Scientist: A helix-borne tyrosine sits amid the binding site on our target, a RelE/ParE family toxin from a Coriobacteriia type II toxin-antitoxin system. The binder is a nanobody, numbered sequentially rather than by an antibody scheme.

The target is: MRSVEFRPRAAVDIEGIVVYLAYALKMPQAARRTAEELYAAIDRIADNPFSGRVLSDDGLGREYRRILVKRYWVYYSFTDEALAVWRVFHTTQNHDVYGFELLGE

The starting design is: QVQLVESGGGVVQPGRSLRLSCAASGFIFFIAFMGWYRQAPGKQRELVAYINPYNRNTRYADSVKGRFTISRDNSKNTMYLQMNSLKPEDTAVYYCARLNAATLEADYWGQGTQVTVSS

Colleague: The structures and effects we discuss are computed predictions, plausible but unconfirmed by measurement.

Scientist: The binder's Asn52 has no steady contact, while Tyr54 rests against target Phe6 and that tyrosine, Tyr39. Give me a call on tyrosine in place of Asn52 with asparagine in place of Tyr54: keep, cut, or indifferent?

Colleague: Cut; predicted binding worsens. No reliable pose emerges, perhaps because asparagine cannot replace the ring's aromatic packing.

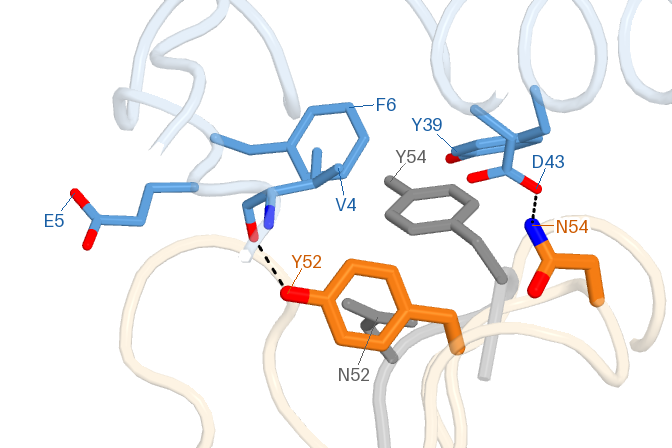
Tyrosine in place of Asn52 and asparagine in place of Tyr54 near target Phe6 and Tyr39, with old side chains gray, new ones orange and target residues blue. In every panel, a dashed line is a polar contact in that particular model; only those that persist from model to model count as bonds in the text.

Scientist: Phe30 touches target Val18, Ala31, Arg32 and Ala35. Arg56 meets target Met1 and Arg2 and forms salt bridges with Asp43 and Asp47. Is the interaction likely to be reinforced by valine in place of both?

Colleague: No, likely undermined. The pose is uncertain, but valine probably lacks the reach and charge these sites favor.

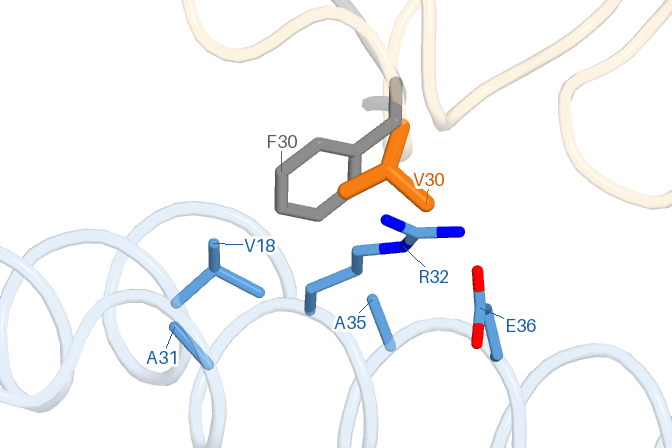
Valine in place of Phe30, near target Val18, Arg32 and Ala35.

Scientist: Is aspartate in place of the idle Asn52, with threonine in place of the salt-bridging Arg56, an improvement or a regression?

Colleague: A predicted regression, with no dependable pose. Removing positive charge and adding negative charge probably suits this acidic patch poorly.

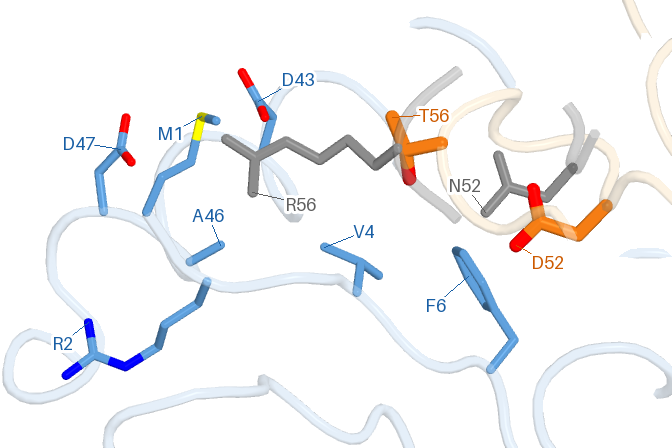
Aspartate in place of Asn52 and threonine in place of Arg56, with target Phe6, Asp43 and Asp47.

Scientist: Like Asn52, the binder's Leu104 lacks a steady partner. Would tyrosine in place of Asn52 and arginine in place of Leu104 help or hurt?

Colleague: Help, by prediction, and this design becomes the current lead. Tyr52 hydrogen-bonds to target Glu5 and leans on Phe6, which binder Tyr54 releases. Arg104 bonds to Phe6's backbone. Both may secure the target's strand, so neither gets sole credit.

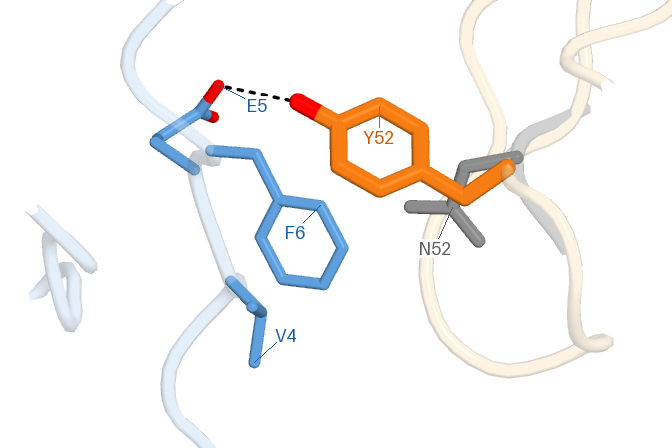
Tyrosine in place of Asn52, near target Glu5 and Phe6.

Scientist: Ile28 touches target Val18 and Tyr23, and Asn57 hydrogen-bonds to target Val4's backbone. With valine in place of Ile28 and aspartate in place of Asn57, would binding get stronger?

Colleague: No, it is predicted to weaken, and the pose is unresolved. Valine may reach less well, and aspartate's side chain cannot donate that hydrogen bond.

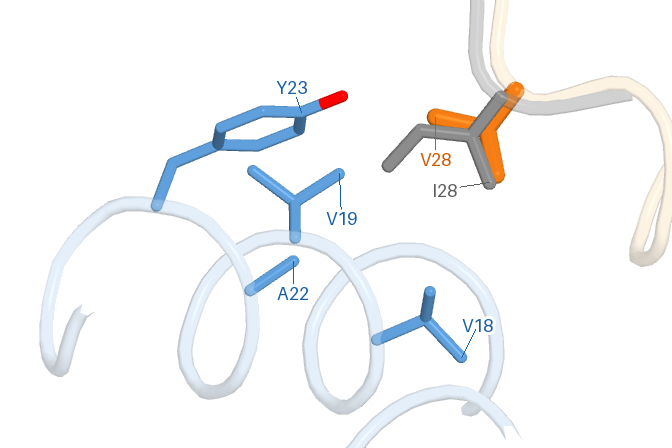
Valine in place of Ile28, near target Val18 and Tyr23.

Scientist: Phe30 still lies against target Val18, Ala31, Arg32 and Ala35. Your call on tyrosine in place of Phe30?

Colleague: Keep; predicted binding improves greatly, making this the current lead. The ring retains most of its packing and hydrogen-bonds to target Arg32's backbone, while binder Tyr54 regains target Phe6. The added hydroxyl probably anchors a ring that already fits.

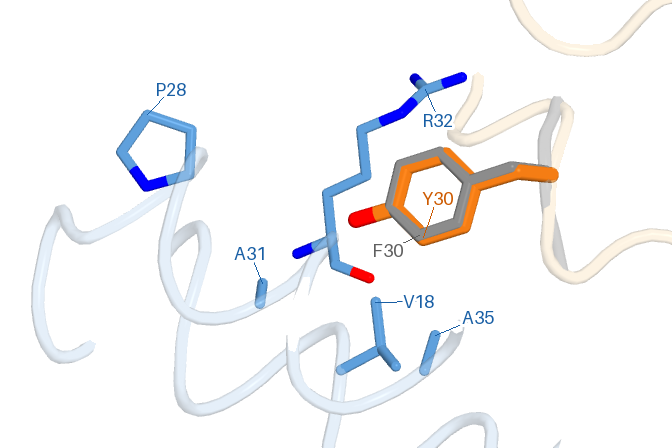
Tyrosine in place of Phe30, near target Val18, Arg32 and Ala35.

Scientist: Tyr52 engages target Glu5 and Phe6, and Arg59 forms a salt bridge with that glutamate. Are arginine in place of Tyr52 and phenylalanine in place of Arg59 likely to reinforce the interaction?

Colleague: No, it is likely left as is, so the current lead stays. Arg52 touches target Phe6 and Tyr39 and pairs with Asp43, while Phe59 finds no steady partner. One salt bridge may offset the other.

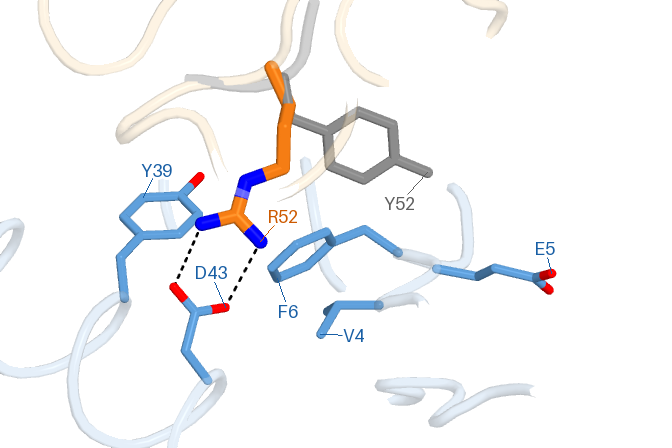
Arginine in place of Tyr52, near target Phe6, Tyr39 and Asp43.

Scientist: Ala101 sits against target Ala11. Is leucine in place of Ala101 an improvement or a regression?

Colleague: A regression in modelled binding. Leucine gains no new partner, and binder Tyr54 loses target Phe6. The extra bulk may shift the fit.

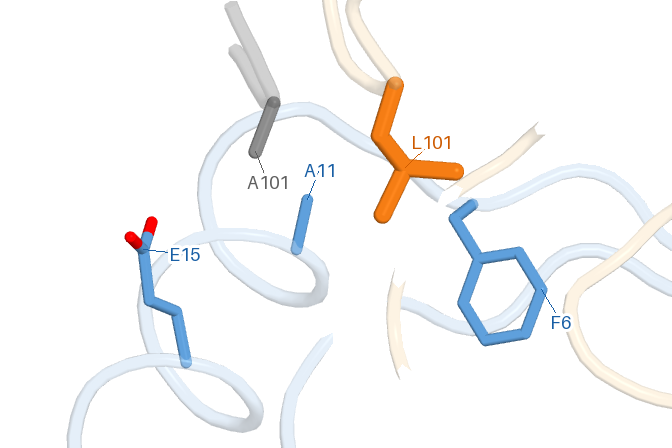
Leucine in place of Ala101, near target Phe6, Ala11 and Glu15.

Scientist: Ile28 meets target Val18, Val19 and Tyr23, while Tyr30 meets Val18, Arg32 and Ala35. Would tyrosine in place of Ile28 and glutamate in place of Tyr30 help or hurt?

Colleague: Hurt badly, the predictions say, with no trustworthy pose. Glutamate may put charge against a largely nonpolar surface, and the new tyrosine may crowd it.

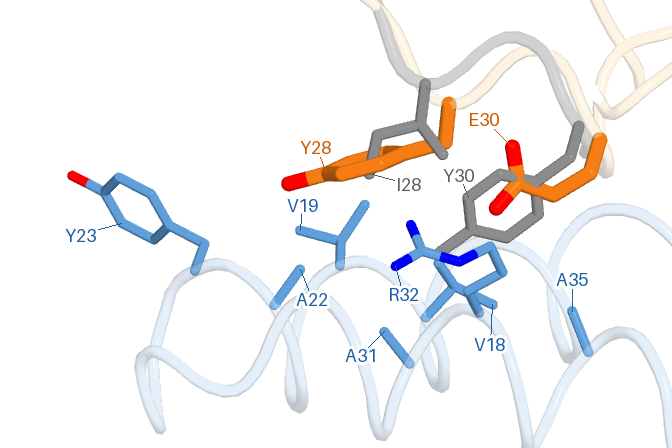
Tyrosine in place of Ile28 and glutamate in place of Tyr30, near target Val18, Tyr23 and Arg32.

Scientist: Asn57 holds target Val4, and Ala101 touches target Ala11. With aspartate in place of Asn57 and leucine in place of Ala101, would binding get stronger?

Colleague: No, it is expected to weaken sharply. Asp57 loses the backbone bond and touches target Ser3 instead, Leu101 adds target Phe6, and binder Tyr30 loses its bond to target Arg32. Such scattered changes suggest the binder shifts.

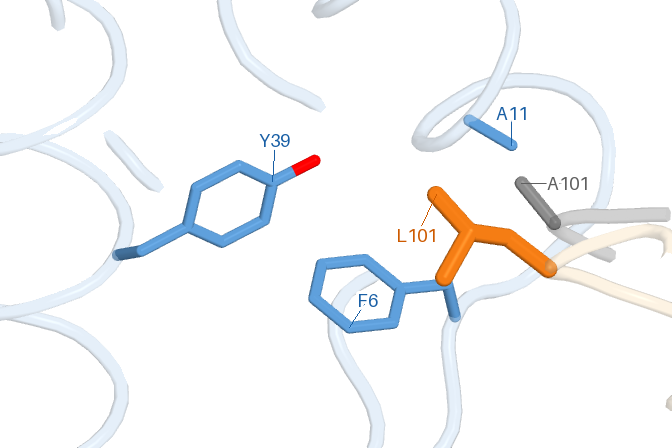
Leucine in place of Ala101 near target Phe6, Ala11 and Tyr39, with the old binder laid onto the new pose.

Scientist: Ala102 only grazes target Pro8 and Val12. Phenylalanine in place of Ala102: keep, cut, or indifferent?

Colleague: Indifferent; predicted binding is flat, so alanine stays. The ring settles against both residues, and the contacts don't explain why that brings no gain.

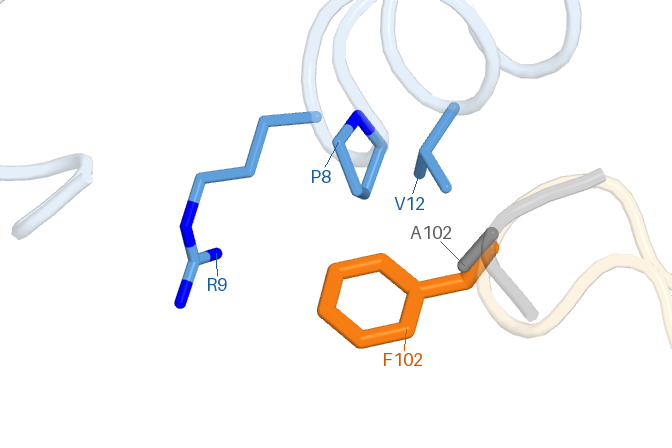
Phenylalanine in place of Ala102, near target Pro8 and Val12.

Scientist: Tyr30 and Arg104 bond to the target's backbone at Arg32 and Phe6, respectively. Are arginine in place of Tyr30 and histidine in place of Arg104 likely to reinforce the interaction?

Colleague: No, it is likely undermined severely. No clear pose forms. Arg30 may be repelled by target Arg32, and histidine may fall short of the backbone.

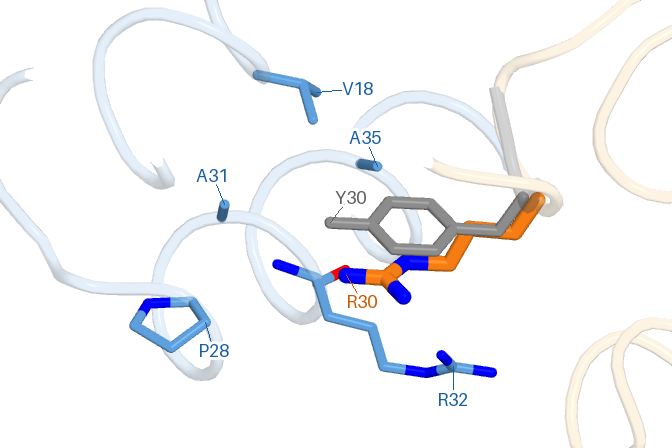
Arginine in place of Tyr30 near target Val18 and Arg32, with the variant laid onto the earlier design's pose.

Scientist: Tyr54 lies against target Phe6 and Tyr39. Is aspartate in place of Tyr54 an improvement or a regression?

Colleague: A large predicted regression. The aromatic packing disappears, and the new carboxylate sits close to target Asp43, probably adding repulsion.

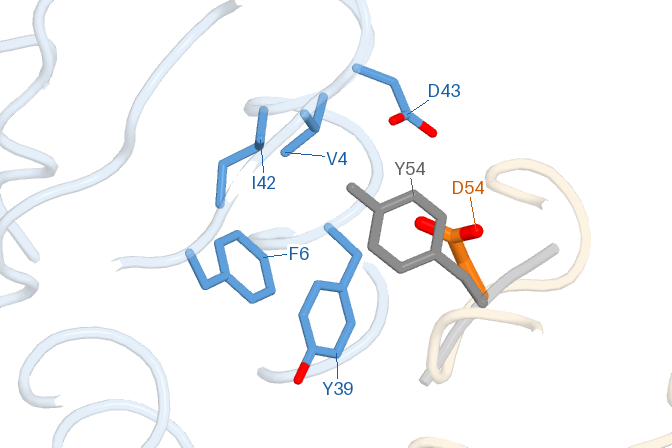
Aspartate in place of Tyr54, near target Phe6, Tyr39 and Asp43.

Scientist: Tyr30 bonds to target Arg32, and Ile31 touches target Glu15 and Val18. Would phenylalanine in place of Tyr30 and tryptophan in place of Ile31 help or hurt?

Colleague: Hurt greatly, by prediction, leaving the pose in doubt. The useful hydroxyl is gone, and tryptophan may be too large to fit against the helices.

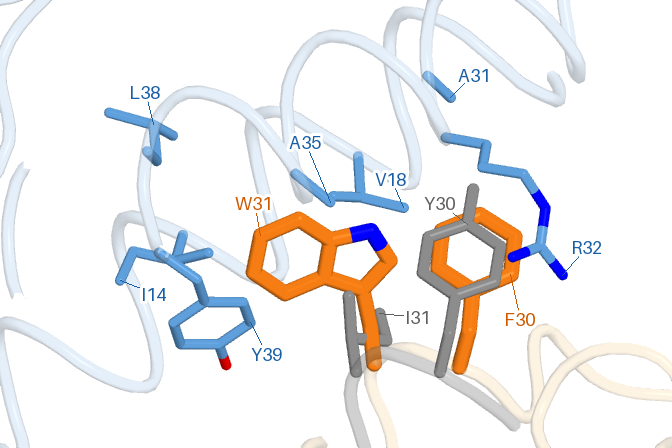
Phenylalanine in place of Tyr30 and tryptophan in place of Ile31, near target Val18, Arg32 and Tyr39.

Scientist: With just valine in place of Ile31, against the same Glu15 and Val18, would binding get stronger?

Colleague: No, computed binding stays about the same, and isoleucine remains. Valine keeps target Val18 but loses Glu15, suggesting that contact matters little.

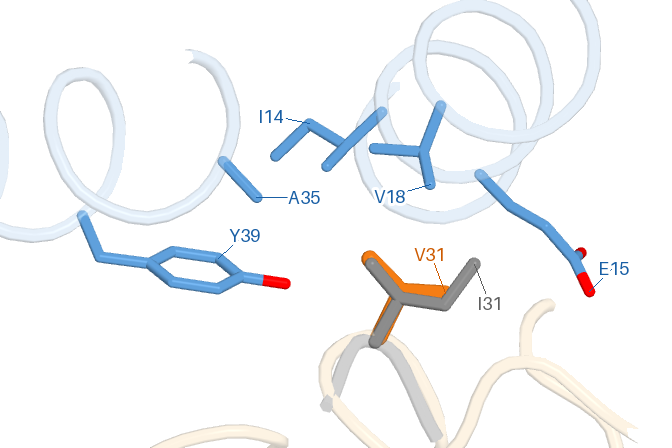
Valine in place of Ile31, near target Glu15 and Val18.

Scientist: Arg56 pairs with target Asp43 and Asp47 and bonds to the backbone, while Ala101 touches target Ala11. Your call on tyrosine in place of Arg56 with arginine in place of Ala101?

Colleague: Cut; predicted binding worsens greatly, with no convincing pose. Tyrosine cannot form those salt bridges, and arginine may crowd target Ala11.

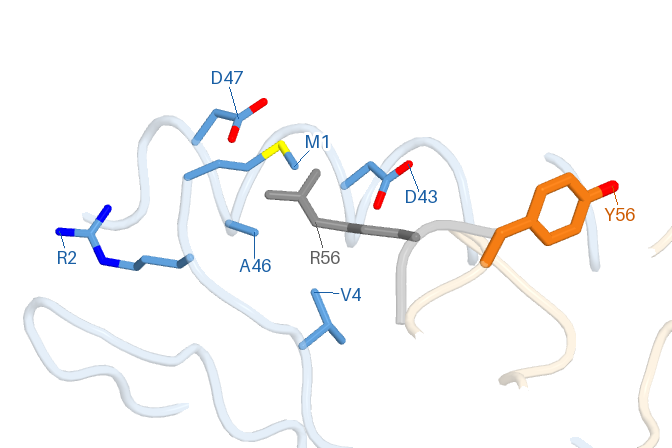
Tyrosine in place of Arg56 near target Asp43 and Asp47, with the variant laid onto the earlier design's pose.

Scientist: Thr58 has no steady contact, and Ala102 just brushes target Pro8 and Val12. Are lysine in place of Thr58 and arginine in place of Ala102 likely to reinforce the interaction?

Colleague: Yes, it is likely reinforced, and this becomes the current lead. Lys58 has no steady partner, and Arg102 rests on target Val12, though near the like-charged Arg9. Binder Tyr54 gains a hydrogen bond to target Asp43, as Arg56 loses one to that residue's backbone. These mixed changes don't clearly explain the gain.

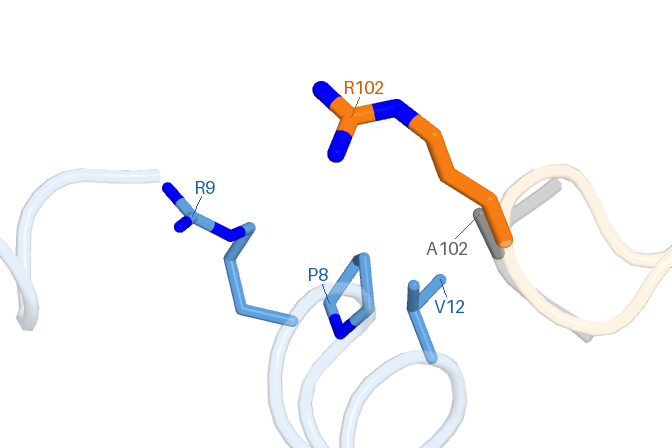
Arginine in place of Ala102, near target Pro8, Arg9 and Val12.

Scientist: Pro53 touches target Tyr39, while binder Glu105 makes no lasting contact. Is alanine in place of Pro53, with lysine in place of Glu105, an improvement or a regression?

Colleague: Neither; it is predicted to perform on par, so the current lead stands. Ala53 still meets Tyr39, and Lys105 stays free. A small nonpolar side chain seems sufficient against that ring.

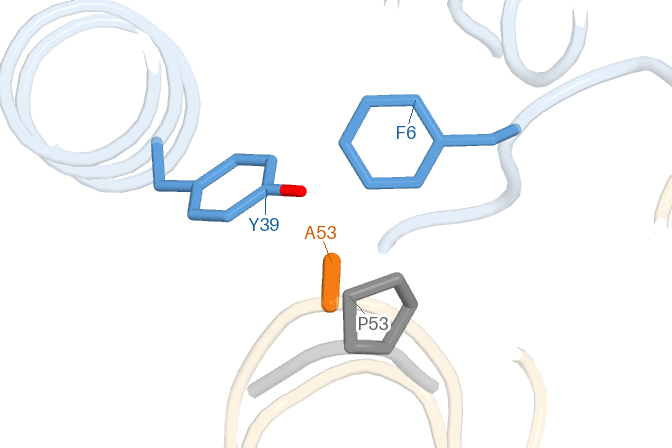
Alanine in place of Pro53, near target Phe6 and Tyr39.

Scientist: Phe33 spans target Phe6 and Ala11, sharing the latter with binder Ala101. Would leucine in place of both Phe33 and Ala101 help or hurt?

Colleague: Hurt considerably, in the prediction. Leu33 loses steady contact, Leu101 touches target Ala11 and Glu15, and binder Tyr52 and Arg104 both lose their bonds to target Phe6's backbone. A ring beside a small residue may be what seats these loops.

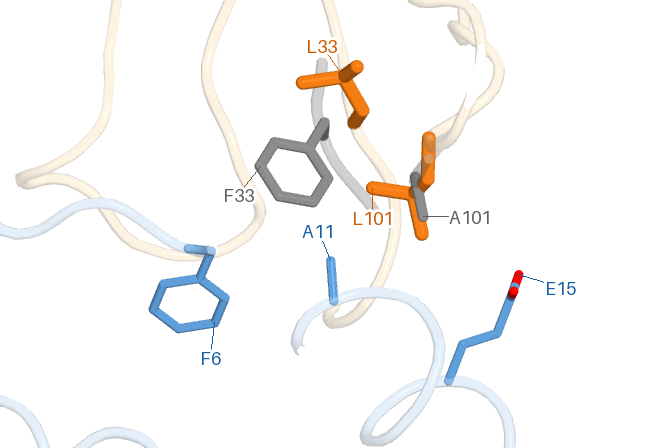
Leucine in place of both Phe33 and Ala101, near target Phe6, Ala11 and Glu15.

Scientist: Which design comes out best overall?

Colleague: The one with tyrosine in place of Phe30 and Asn52, lysine in place of Thr58, and arginine in place of Ala102 and Leu104. It is predicted to bind far better than the start, with moderate confidence in its interface.

Its sequence is: QVQLVESGGGVVQPGRSLRLSCAASGFIFYIAFMGWYRQAPGKQRELVAYIYPYNRNKRYADSVKGRFTISRDNSKNTMYLQMNSLKPEDTAVYYCARLNARTREADYWGQGTQVTVSS

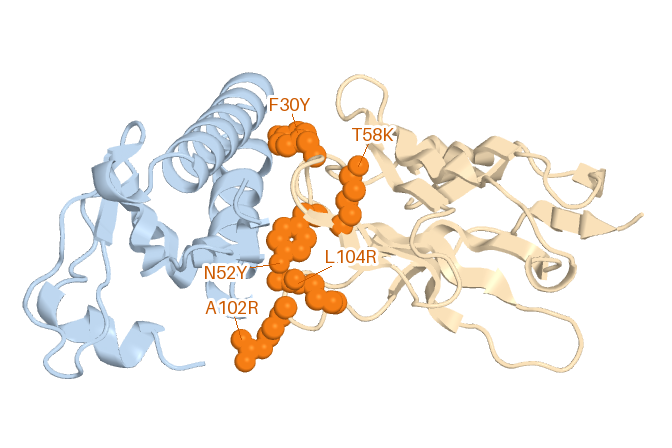
The whole final complex, with the target pale blue, the binder pale orange and side chains that differ from the start as orange spheres.

Scientist: So what does this target want from a binder?

Colleague: Against the target's helices, the predictions favor tyrosine at binder position 30, the clearest gain from a single mutation, flanked by aliphatic side chains at 28 and 31. Around target Phe6 and Tyr39, they favor aromatic rings at binder positions 33, 52 and 54, with a small residue at 101. Binder Asn57 and Arg104 supply hydrogen bonds to the strand's backbone, and Arg56 answers target Asp43 and Asp47. Many of these preferences rest on paired mutations, so they are less certain.

Binder positions 53 and 102 appear more tolerant. The predictions argue against acidic residues near target Asp43, bulk at binder position 101, and giving up the ring at 30 or the positive charge at 56.